# Reading a nanobody interface, mutation by mutation

The target is a general stress protein 17M-like domain-containing protein from Paenibacillus, or possibly one domain of it. The site combines a strand near its N-terminus with neighboring helices and loops. Our binder is a 124-residue nanobody.

Target sequence: MAQLLVAIFKTRQDTALAIQDLEEAGYHKKDISLLGKNKLDLVMICHDAGLKEPKAGVGNTGVFGEVKNIISSLEIGSQITWAVGPAVPKLAGATIGTDADELVVGLIGLGIPQKDAEQYEDHLIKERIILMMESTLEQSKELLEILESHDCIGLNET

Starting nanobody: QVQLQESGGGLVQAGGSLRLSCATSTHLDDNYVMAWFRQAPGKEREFVAVLRLATDSTDYANSVKNRFTISRDNAKNTVYLQMNSLKPEDTAVYYCAAVRYKVYFTGYPEFDNWGQGTQVTVSS

This is the structural model for those sequences.
């Protein structure tokens, strides 16, 4: 049965190095998902690691869609999730913060318990970068060791 | 490596209750995932319950949901399995397991630290 692995990184450099080591070990970059609140961090990681550019949604917006959103969020402080990879269909554009809890609901839908999903949201609010991969049971030990070697942080770490 | 020692097993009648304990040799930090597994004679070891210390989130095998509860007491360096409404099918050797990772798994990771086990026998 496939499992989802989730790692938290404080910096884009550590994230990019982890992705490079995953690729060197034979894991495909197309199977790696990233989440972040800061679009630029994800763009830089994607450039450094050869991933596709981050998205804030699967649908297209009109010519002024993003401009309207920018103006609105300056007044309210709304935050959204940027996503790369297989997570894009489920998580890109999900709101983060106290309002709709769209990110928390999306993470629960991936099999993450609510208490844990709320902690992941807190990490995104702190501009941490979340890396996610599906893993078989056979692959899990190797993947954990690779990710653990790159200064990832624990879920309850502040 | 942390050392794990199970206790509290024994013979109990169907419908009864039993609490297993897993004493740990050191304090467990928040990066630990603790679990109970069981193995009946001639069968594969199977998952029973998991506790993630970071958030105290838990999960259970379907066969034990609403009957078993995993918990901890940090002051005593002990993890518990409270087993209620016991059935003859619950007869097995119960093992405590531990692993320490900052990376998260849905479900549970492969555990690399195991106790010696404690026998639970449920008579009809």
């Amino acid at each position: 049965m496939a499992q989802l692995l989730v790692a938290i990184f404080k910096t884009r450099q550590d994230t990019a190095l982890a992705i490079q080591d995953l690729e060197e070990a034979g894991y495909h970059k197309k199977d790696i998902s990233l989440l972040g609140k800061n679009k630029l961090d994800l763009v830089m990681i994607c450039h450094d690691a050869g991933l596709k550019e981050p998205k804030a949604g699967v649908g297209n917006t009109g010519v002024f869609g993003e401009v309207k959103n920018i103006i609105s969020s300056l007044e309210i402080g709304s935050q959204i999730t940027w996503a790369v990879g297989p997570a894009v269909p489920k998580l890109a554009g999900a709101t983060i913060g106290t309002d709709a809890d769209e990110l928390v609901v999306g993470l629960i839908g991936l099999g993450i318990p609510q208490k844990d999903a709320e902690q992941y949201e807190d990490h995104l609010i702190k501009e941490r970068i979340i890396l996610m991969m599906e893993s078989t049971l056979e692959q899990s030990k190797e993947l954990l060791e690779i990710l653990e070697s790159h200064d990832c942080i624990g879920l309850n770490e502040t | 490596q942390v050392q794990l020692q199970e206790s509290g097993g024994g013979l109990v009648q169907a419908g009864g209750s039993l609490r297993l304990s897993c004493a740990t040799s050191t304090h467990l930090d928040d990066n630990y995932v603790m679990a109970w597994f069981r193995q009946a004679p001639g069968k594969e070891r199977e998952f029973v319950a998991v506790l993630r210390l970071a958030t105290d989130s838990t999960d259970y095998a379907n066969s034990v949901k609403n009957r078993f509860t995993i918990s901890r007491d940090n002051a005593k360096n002990t993890v518990y399995l409270q087993m209620n409404s016991l059935k003859p099918e619950d007869t097995a050797v119960y093992y405590c397991a531990a692993v320490r990772y900052k990376v998260y798994f849905t479900g549970y990771p492969e555990f690399d630290n195991w106790g010696q086990g404690t026998q639970v026998t449920v008579s009809s």

Every structure and binding outcome here comes from computation, with no experiment behind it. Residues are numbered sequentially along each chain, without an antibody numbering scheme.

At the start, the nanobody's CDR3 loop pairs its backbone with the target strand at L4 and V6 and packs against the helix bearing L144 and E148. CDR2 meets the target's P113, K115 and D116, while CDR1 reaches its N156. Mutations are always in the nanobody, and each variant is compared with the baseline, the best design so far.

## 1. A54S, K102I, T106Y

This variant is predicted to bind far more weakly than the baseline. Originally, A54 grazes the target's L155 and N156, K102 lies along its C152 to G154 loop, and T106 hydrogen-bonds to its L4 backbone. The variant has no reliable pose, so we cannot see which contacts suffer. Tyrosine may be too bulky at 106, but any of the mutations could be responsible.

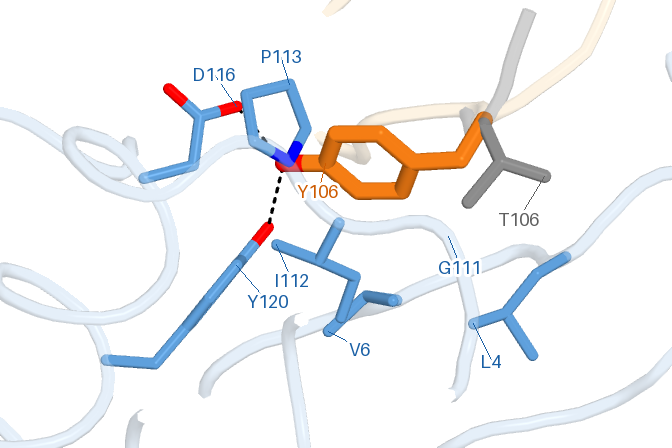
T106Y near target L4, V6 and G111, with the old side chain gray, the new one orange and target residues blue. Dashes in these pictures mark polar contacts in a single prediction; the text counts only contacts that most of the models share.

## 2. R52M, S57K, Y108R

Honestly, this mutant looks like a big step backward in predicted binding. In the baseline, S57 packs on the target's P113 and hydrogen-bonds to its D116, R52 only brushes those residues, and Y108's backbone bonds to target Q3. No trustworthy pose emerges afterward. Lysine might seem a natural partner for aspartate, but it could be too long for serine's spot.

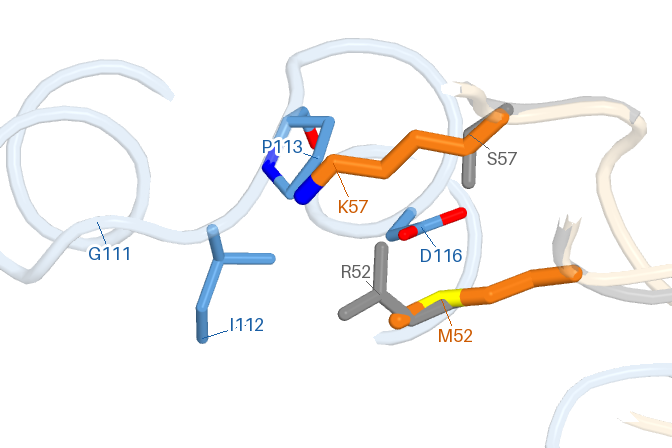
S57K and R52M near target P113 and D116, with the variant laid onto the earlier design's pose.

## 3. D56G, E110P

Here's the takeaway for this pair: predicted binding improves. Position 56 barely reaches the target's K115 either way. E110 only skims target K141, whereas P110 packs on both K141 and L144, although T106 loses its contact with target G111. Proline plausibly offers the helix a compact nonpolar surface while stiffening CDR3, but its effect is not isolated. Both mutations enter the baseline.

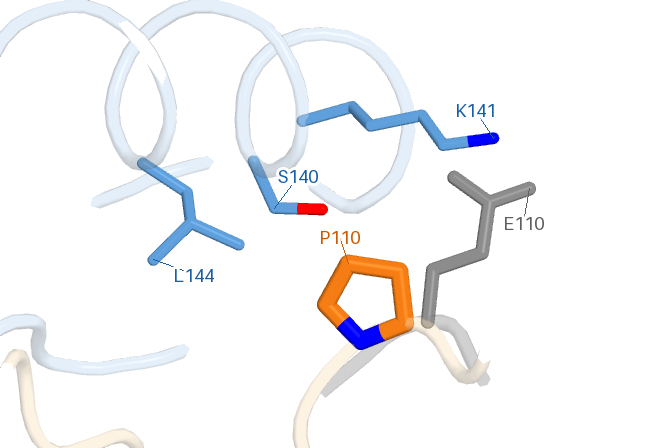
E110P beside target S140, K141 and L144.

## 4. Y104W, Y108W

We can expect weaker binding from this variant. Like the tyrosine, W104 pairs with the target's V6 backbone and hydrogen-bonds to D116, but it trades packing on D116 and L155 for L4 and P113. W108 loses the bond to target Q3 and finds no steady replacement, and P110 slips off target K141. The larger rings may fit the loop's surroundings less well.

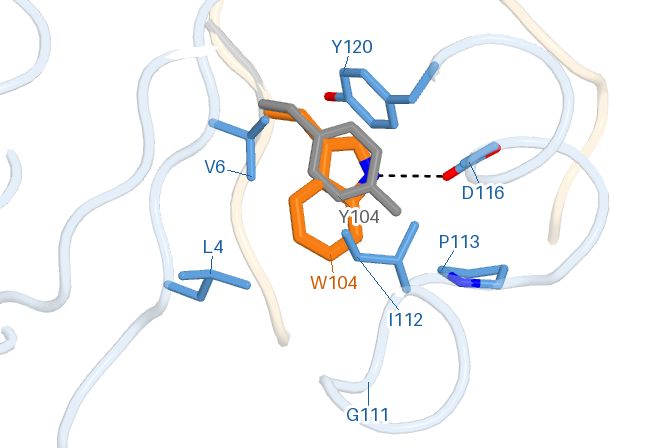
Y104W among target L4, V6, I112, P113, D116 and Y120.

## 5. N31I, Y104H, F105S

In the model, this mutant looks like a major setback. N31 hardly reaches the target's G154, but the two aromatics are well engaged: Y104 with target V6, I112 and Y120, among others, and F105 with Q3, L5, S140 and L144. The variant yields no dependable pose. Making both residues smaller and more polar probably gives up too much hydrophobic packing.

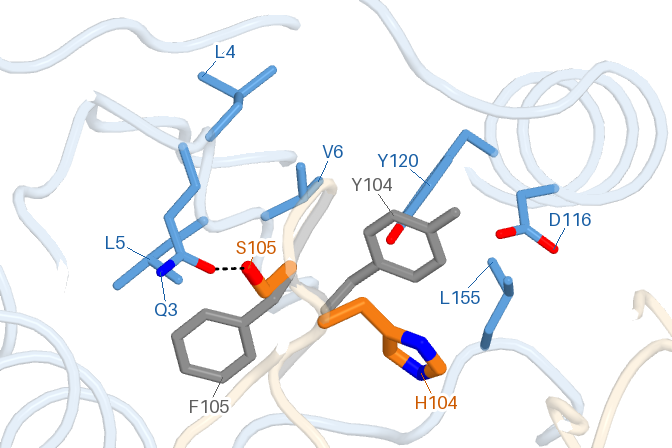
Y104H and F105S near target L5, V6, D116 and Y120.

## 6. D30G, Y104R, T106D

The takeaway here is that predicted binding deteriorates sharply. R104 forms a salt bridge with the target's D116 but gives up packing on V6, I112 and L155. D106 keeps the backbone pairing with target L4 while losing threonine's other hydrogen bonds to L4 and Q3. G30 drops the bond to target N156. The new charge pair apparently cannot make up for these combined losses.

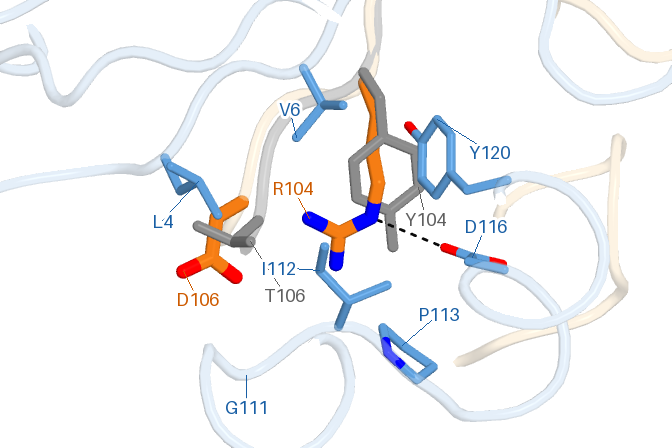
Y104R and T106D near target L4, V6, D116 and Y120.

## 7. D30E, P110A

This variant is expected to bind more weakly than the baseline. The longer E30 fails to keep aspartate's hydrogen bond to the target's N156. A110 only grazes the helix where proline packs on target K141 and L144, and CDR2 loses packing on target K115 and P113. This fits a useful role for the proline, though D30E could share the blame.

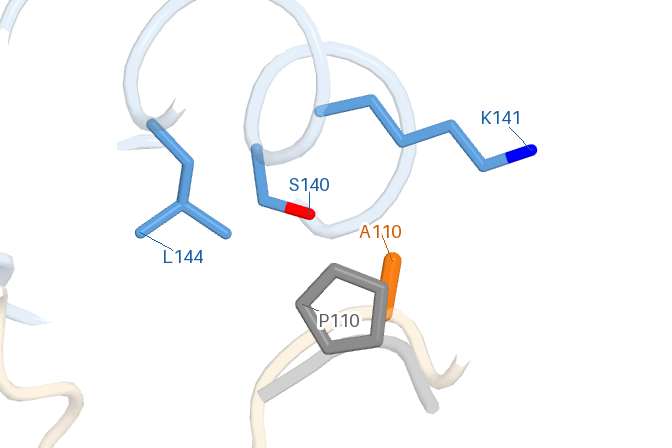
P110A beside target S140, K141 and L144.

## 8. D30S, R100N, Y104F

This mutant looks like an improvement in modelled binding. S30 packs on the target's N156 in place of a hydrogen bond, and position 100 has no steady contact before or after. F104 loses the bond to target D116 and the L155 contact, but keeps V6, I112, D116 and Y120 against its ring and adds P113. Elsewhere, T106 regains target G111 and P110 loses K141.

A plain aromatic ring may suit this largely nonpolar pocket, though the credit belongs to the set. All three mutations carry forward.

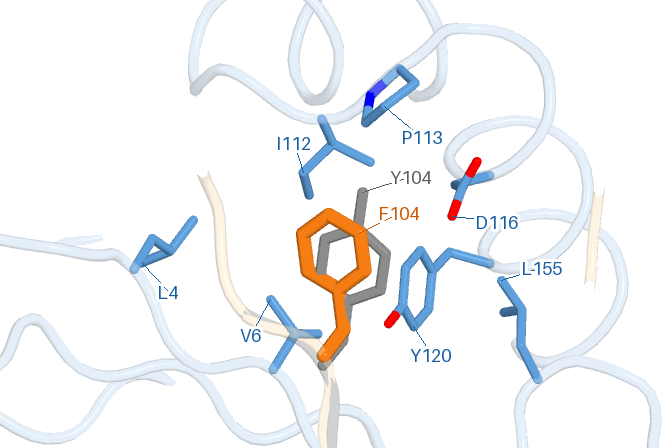
Y104F among target V6, I112, P113, D116, Y120 and L155.

## 9. S30D, V103P, P109L

For this trio, predicted binding falls steeply. D30 barely meets the target's N156, and position 109 stays out of steady contact. V103's backbone hydrogen-bonds to target E148, but proline has no amide hydrogen to donate. That bond goes, along with packing on target L5, and neighboring F104 leaves target V6 and I112. Proline may distort the loop enough to outweigh new contacts, including R52's salt bridge with target D116.

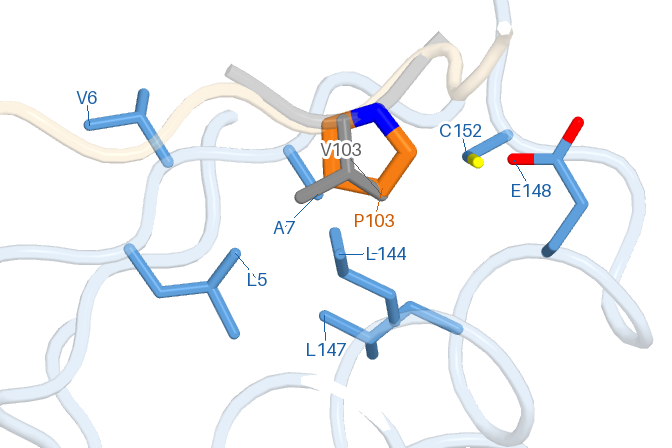
V103P near target L5, A7, L144, L147, E148 and C152.

## 10. A54G, Y108E

The prediction for this variant is weaker binding. By now, A54 packs on the target's L155 and bonds to N156 through its backbone, while G54 only brushes N156. E108 preserves the backbone bond to target Q3, but F105 loses target S140. Removing alanine's methyl group plausibly costs packing and loosens CDR2, though the added charge at 108 may also matter.

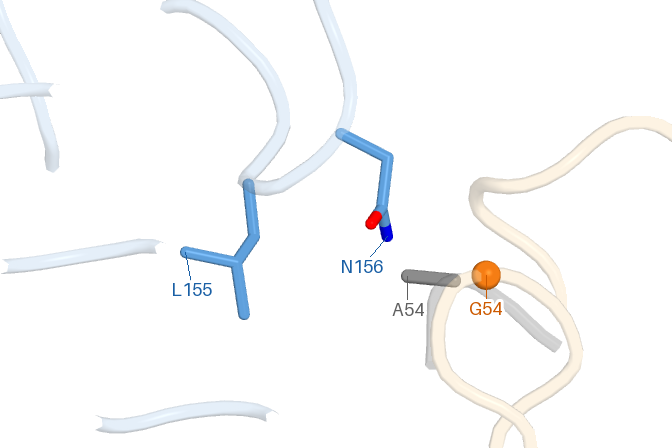
A54G beside target L155 and N156.

## 11. Y101R

Honestly, Y101R looks like a wash in predicted binding. Tyrosine packs on the target's L144 and E148, while arginine keeps L144 and forms a salt bridge with E148. Such bridges often gain little on a protein surface, because both charges already interact well with water. The baseline keeps Y101.

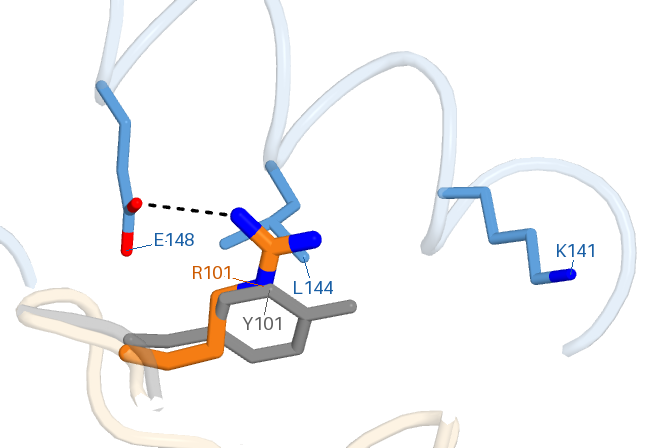
Y101R beside target K141, L144 and E148.

## 12. T55N, F105D

Here's the takeaway: computed binding deteriorates badly. T55 packs on the target's K115 and D116 and hydrogen-bonds to D116, while F105 covers target L5, S140 and L144. Neither replacement holds a steady contact. The pose shifts, and S57 loses its hold on target P113 and D116 too. Aspartate is probably a poor match for the leucine patch, although T55N may contribute.

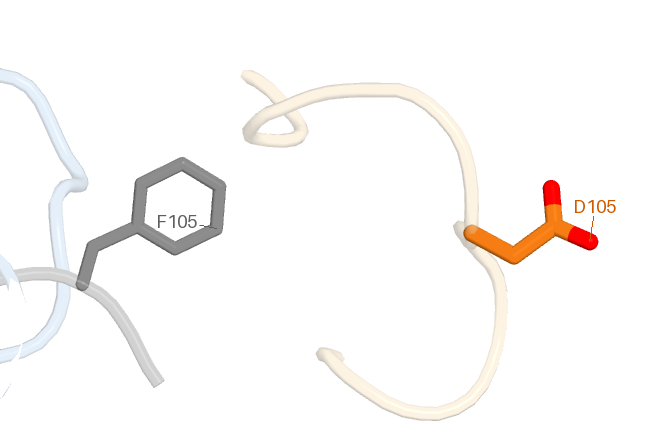
F105D with the old binder laid onto the new pose, and no target residue close enough to draw.

## 13. Y101A

The Y101A variant is predicted to bind more strongly than the baseline. Alanine still packs on the target's L144 but no longer on E148, which V103 also stops packing against. Meanwhile, F105 and G107 gain contacts with target Q3, T106 loses one, and Y108 settles on target L137.

The contacts alone do not settle why this helps. Since tyrosine and arginine fare alike, shedding a large side chain may let CDR3 seat more comfortably. Y101A joins the baseline.

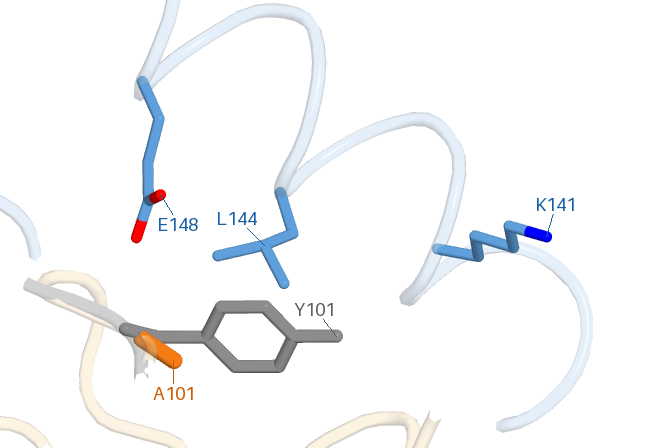
Y101A beside target K141, L144 and E148.

## 14. S30A, V103R

This mutant looks like a large step backward in the predictions. S30 now only skims the target's N156, whereas V103 nestles against target L5, L144 and L147. The variant has no credible pose to inspect. A long, charged arginine among those leucines is the likelier problem, but that remains an inference.

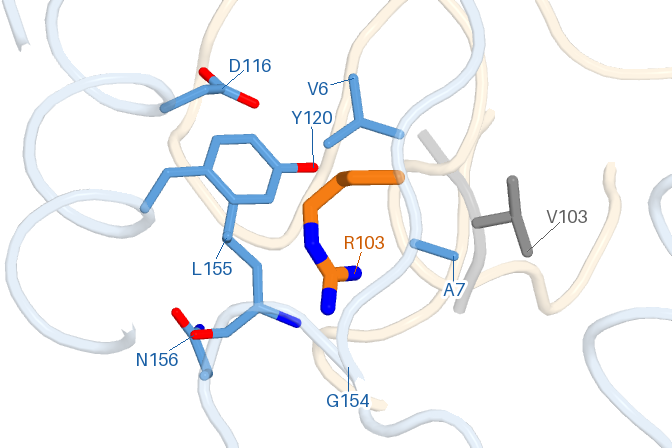
V103R near target V6, A7, D116 and L155, with the variant laid onto the earlier design's pose.

## 15. G56D, N100R

With these two reversions, predicted binding holds steady. Position 56 has no lasting target contact either way, and position 100 only grazes the target's E148. V103's backbone bond to E148 disappears without a clear cost. This suggests that the earlier gains owe more to E110P and to Y104F or D30S than to their companion mutations. The baseline keeps G56 and N100.

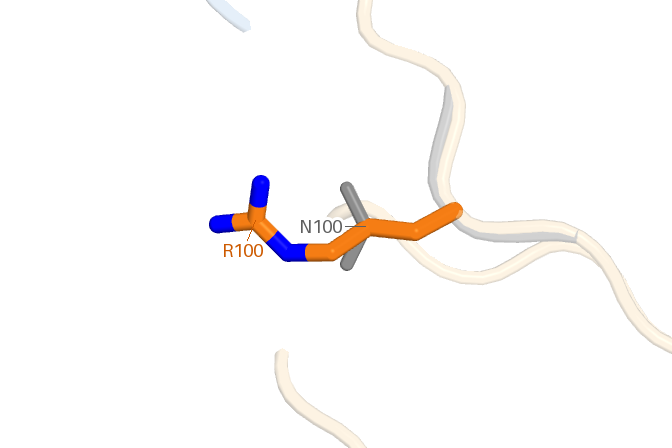
N100R, with no target residue close enough to draw.

## 16. S57G, T106R

Expect weaker binding from this variant. G57 loses serine's packing on the target's P113 and its hydrogen bond to D116. R106 retains threonine's contacts with target L4 and G111 and adds a bond to the target's L110 backbone. However, F104 comes off target D116 and Y108 off target L137. The lost serine contacts are a plausible cause, though arginine may also unsettle CDR3.

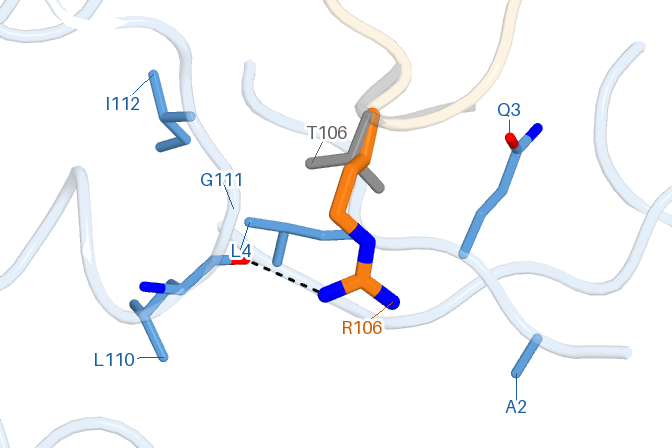
T106R near target Q3, L4, L110 and G111.

## 17. S30N, F105Q, G107S

This mutant looks like a substantial loss in modelled binding. Position 30 stays marginal, and S107 adds packing on the target's Q3. Q105 hydrogen-bonds to target Q3 and S140 but loses phenylalanine's contact with L144. A101 also leaves L144, and Y108 loses target Q3 and L137. As in the other variants with a polar residue at 105, lost hydrophobic coverage is a likely contributor.

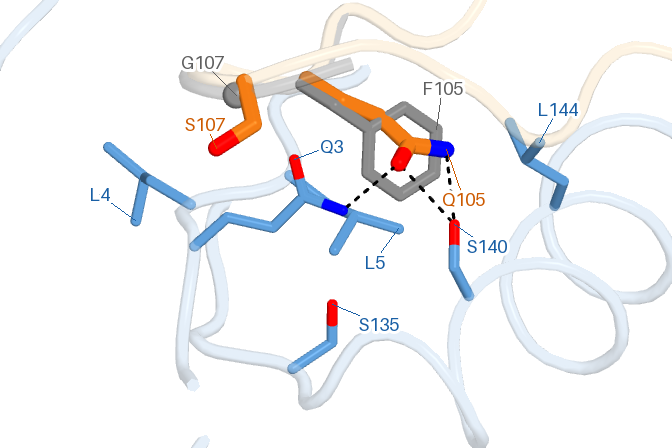
F105Q and G107S near target Q3, L5, S140 and L144.

## What this target wants

The best design is variant 13, carrying D30S, D56G, R100N, Y101A, Y104F and E110P. It is predicted to bind far better than the starting nanobody, with a confidently modelled interface.

Final nanobody: QVQLQESGGGLVQAGGSLRLSCATSTHLDSNYVMAWFRQAPGKEREFVAVLRLATGSTDYANSVKNRFTISRDNAKNTVYLQMNSLKPEDTAVYYCAAVNAKVFFTGYPPFDNWGQGTQVTVSS

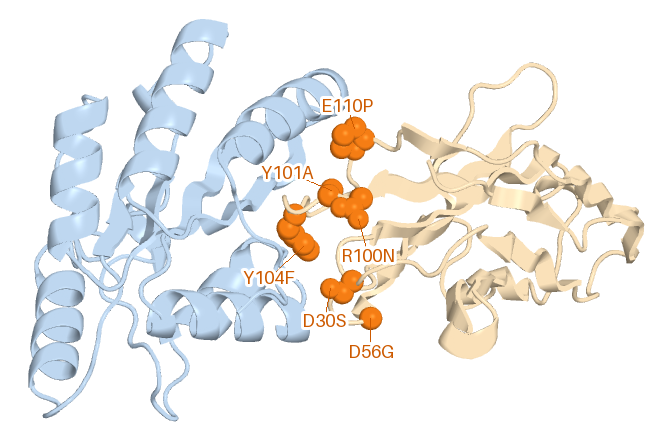
The final complex, with the target pale blue, the binder pale orange and side chains that differ from the start as orange spheres.

The predictions favor a CDR3 that pairs with the target's strand and covers the nonpolar surface on either side. Nanobody positions 104 and 106 supply backbone bonds to target V6 and L4, with a compact threonine at 106. Valine at 103 and phenylalanine at 105 cover the patch around target L5 and L144, while phenylalanine at 104 fits against target V6, I112 and P113.

Along the target's L144 helix, the predictions favor alanine at nanobody position 101, the only gain traced to a single mutation, and probably proline at 110. In CDR2, they support keeping A54 against target L155 and the small hydroxyl-bearing T55 and S57 beside target D116. Nanobody positions 56 and 100 appear tolerant.

The predictions disfavor charged or strongly polar replacements at nanobody positions 103 to 105, proline at 103, and glycine at 54 or 57, though each was tried alongside other mutations. Above all, they argue against trading hydrophobic packing for an extra salt bridge or hydrogen bond.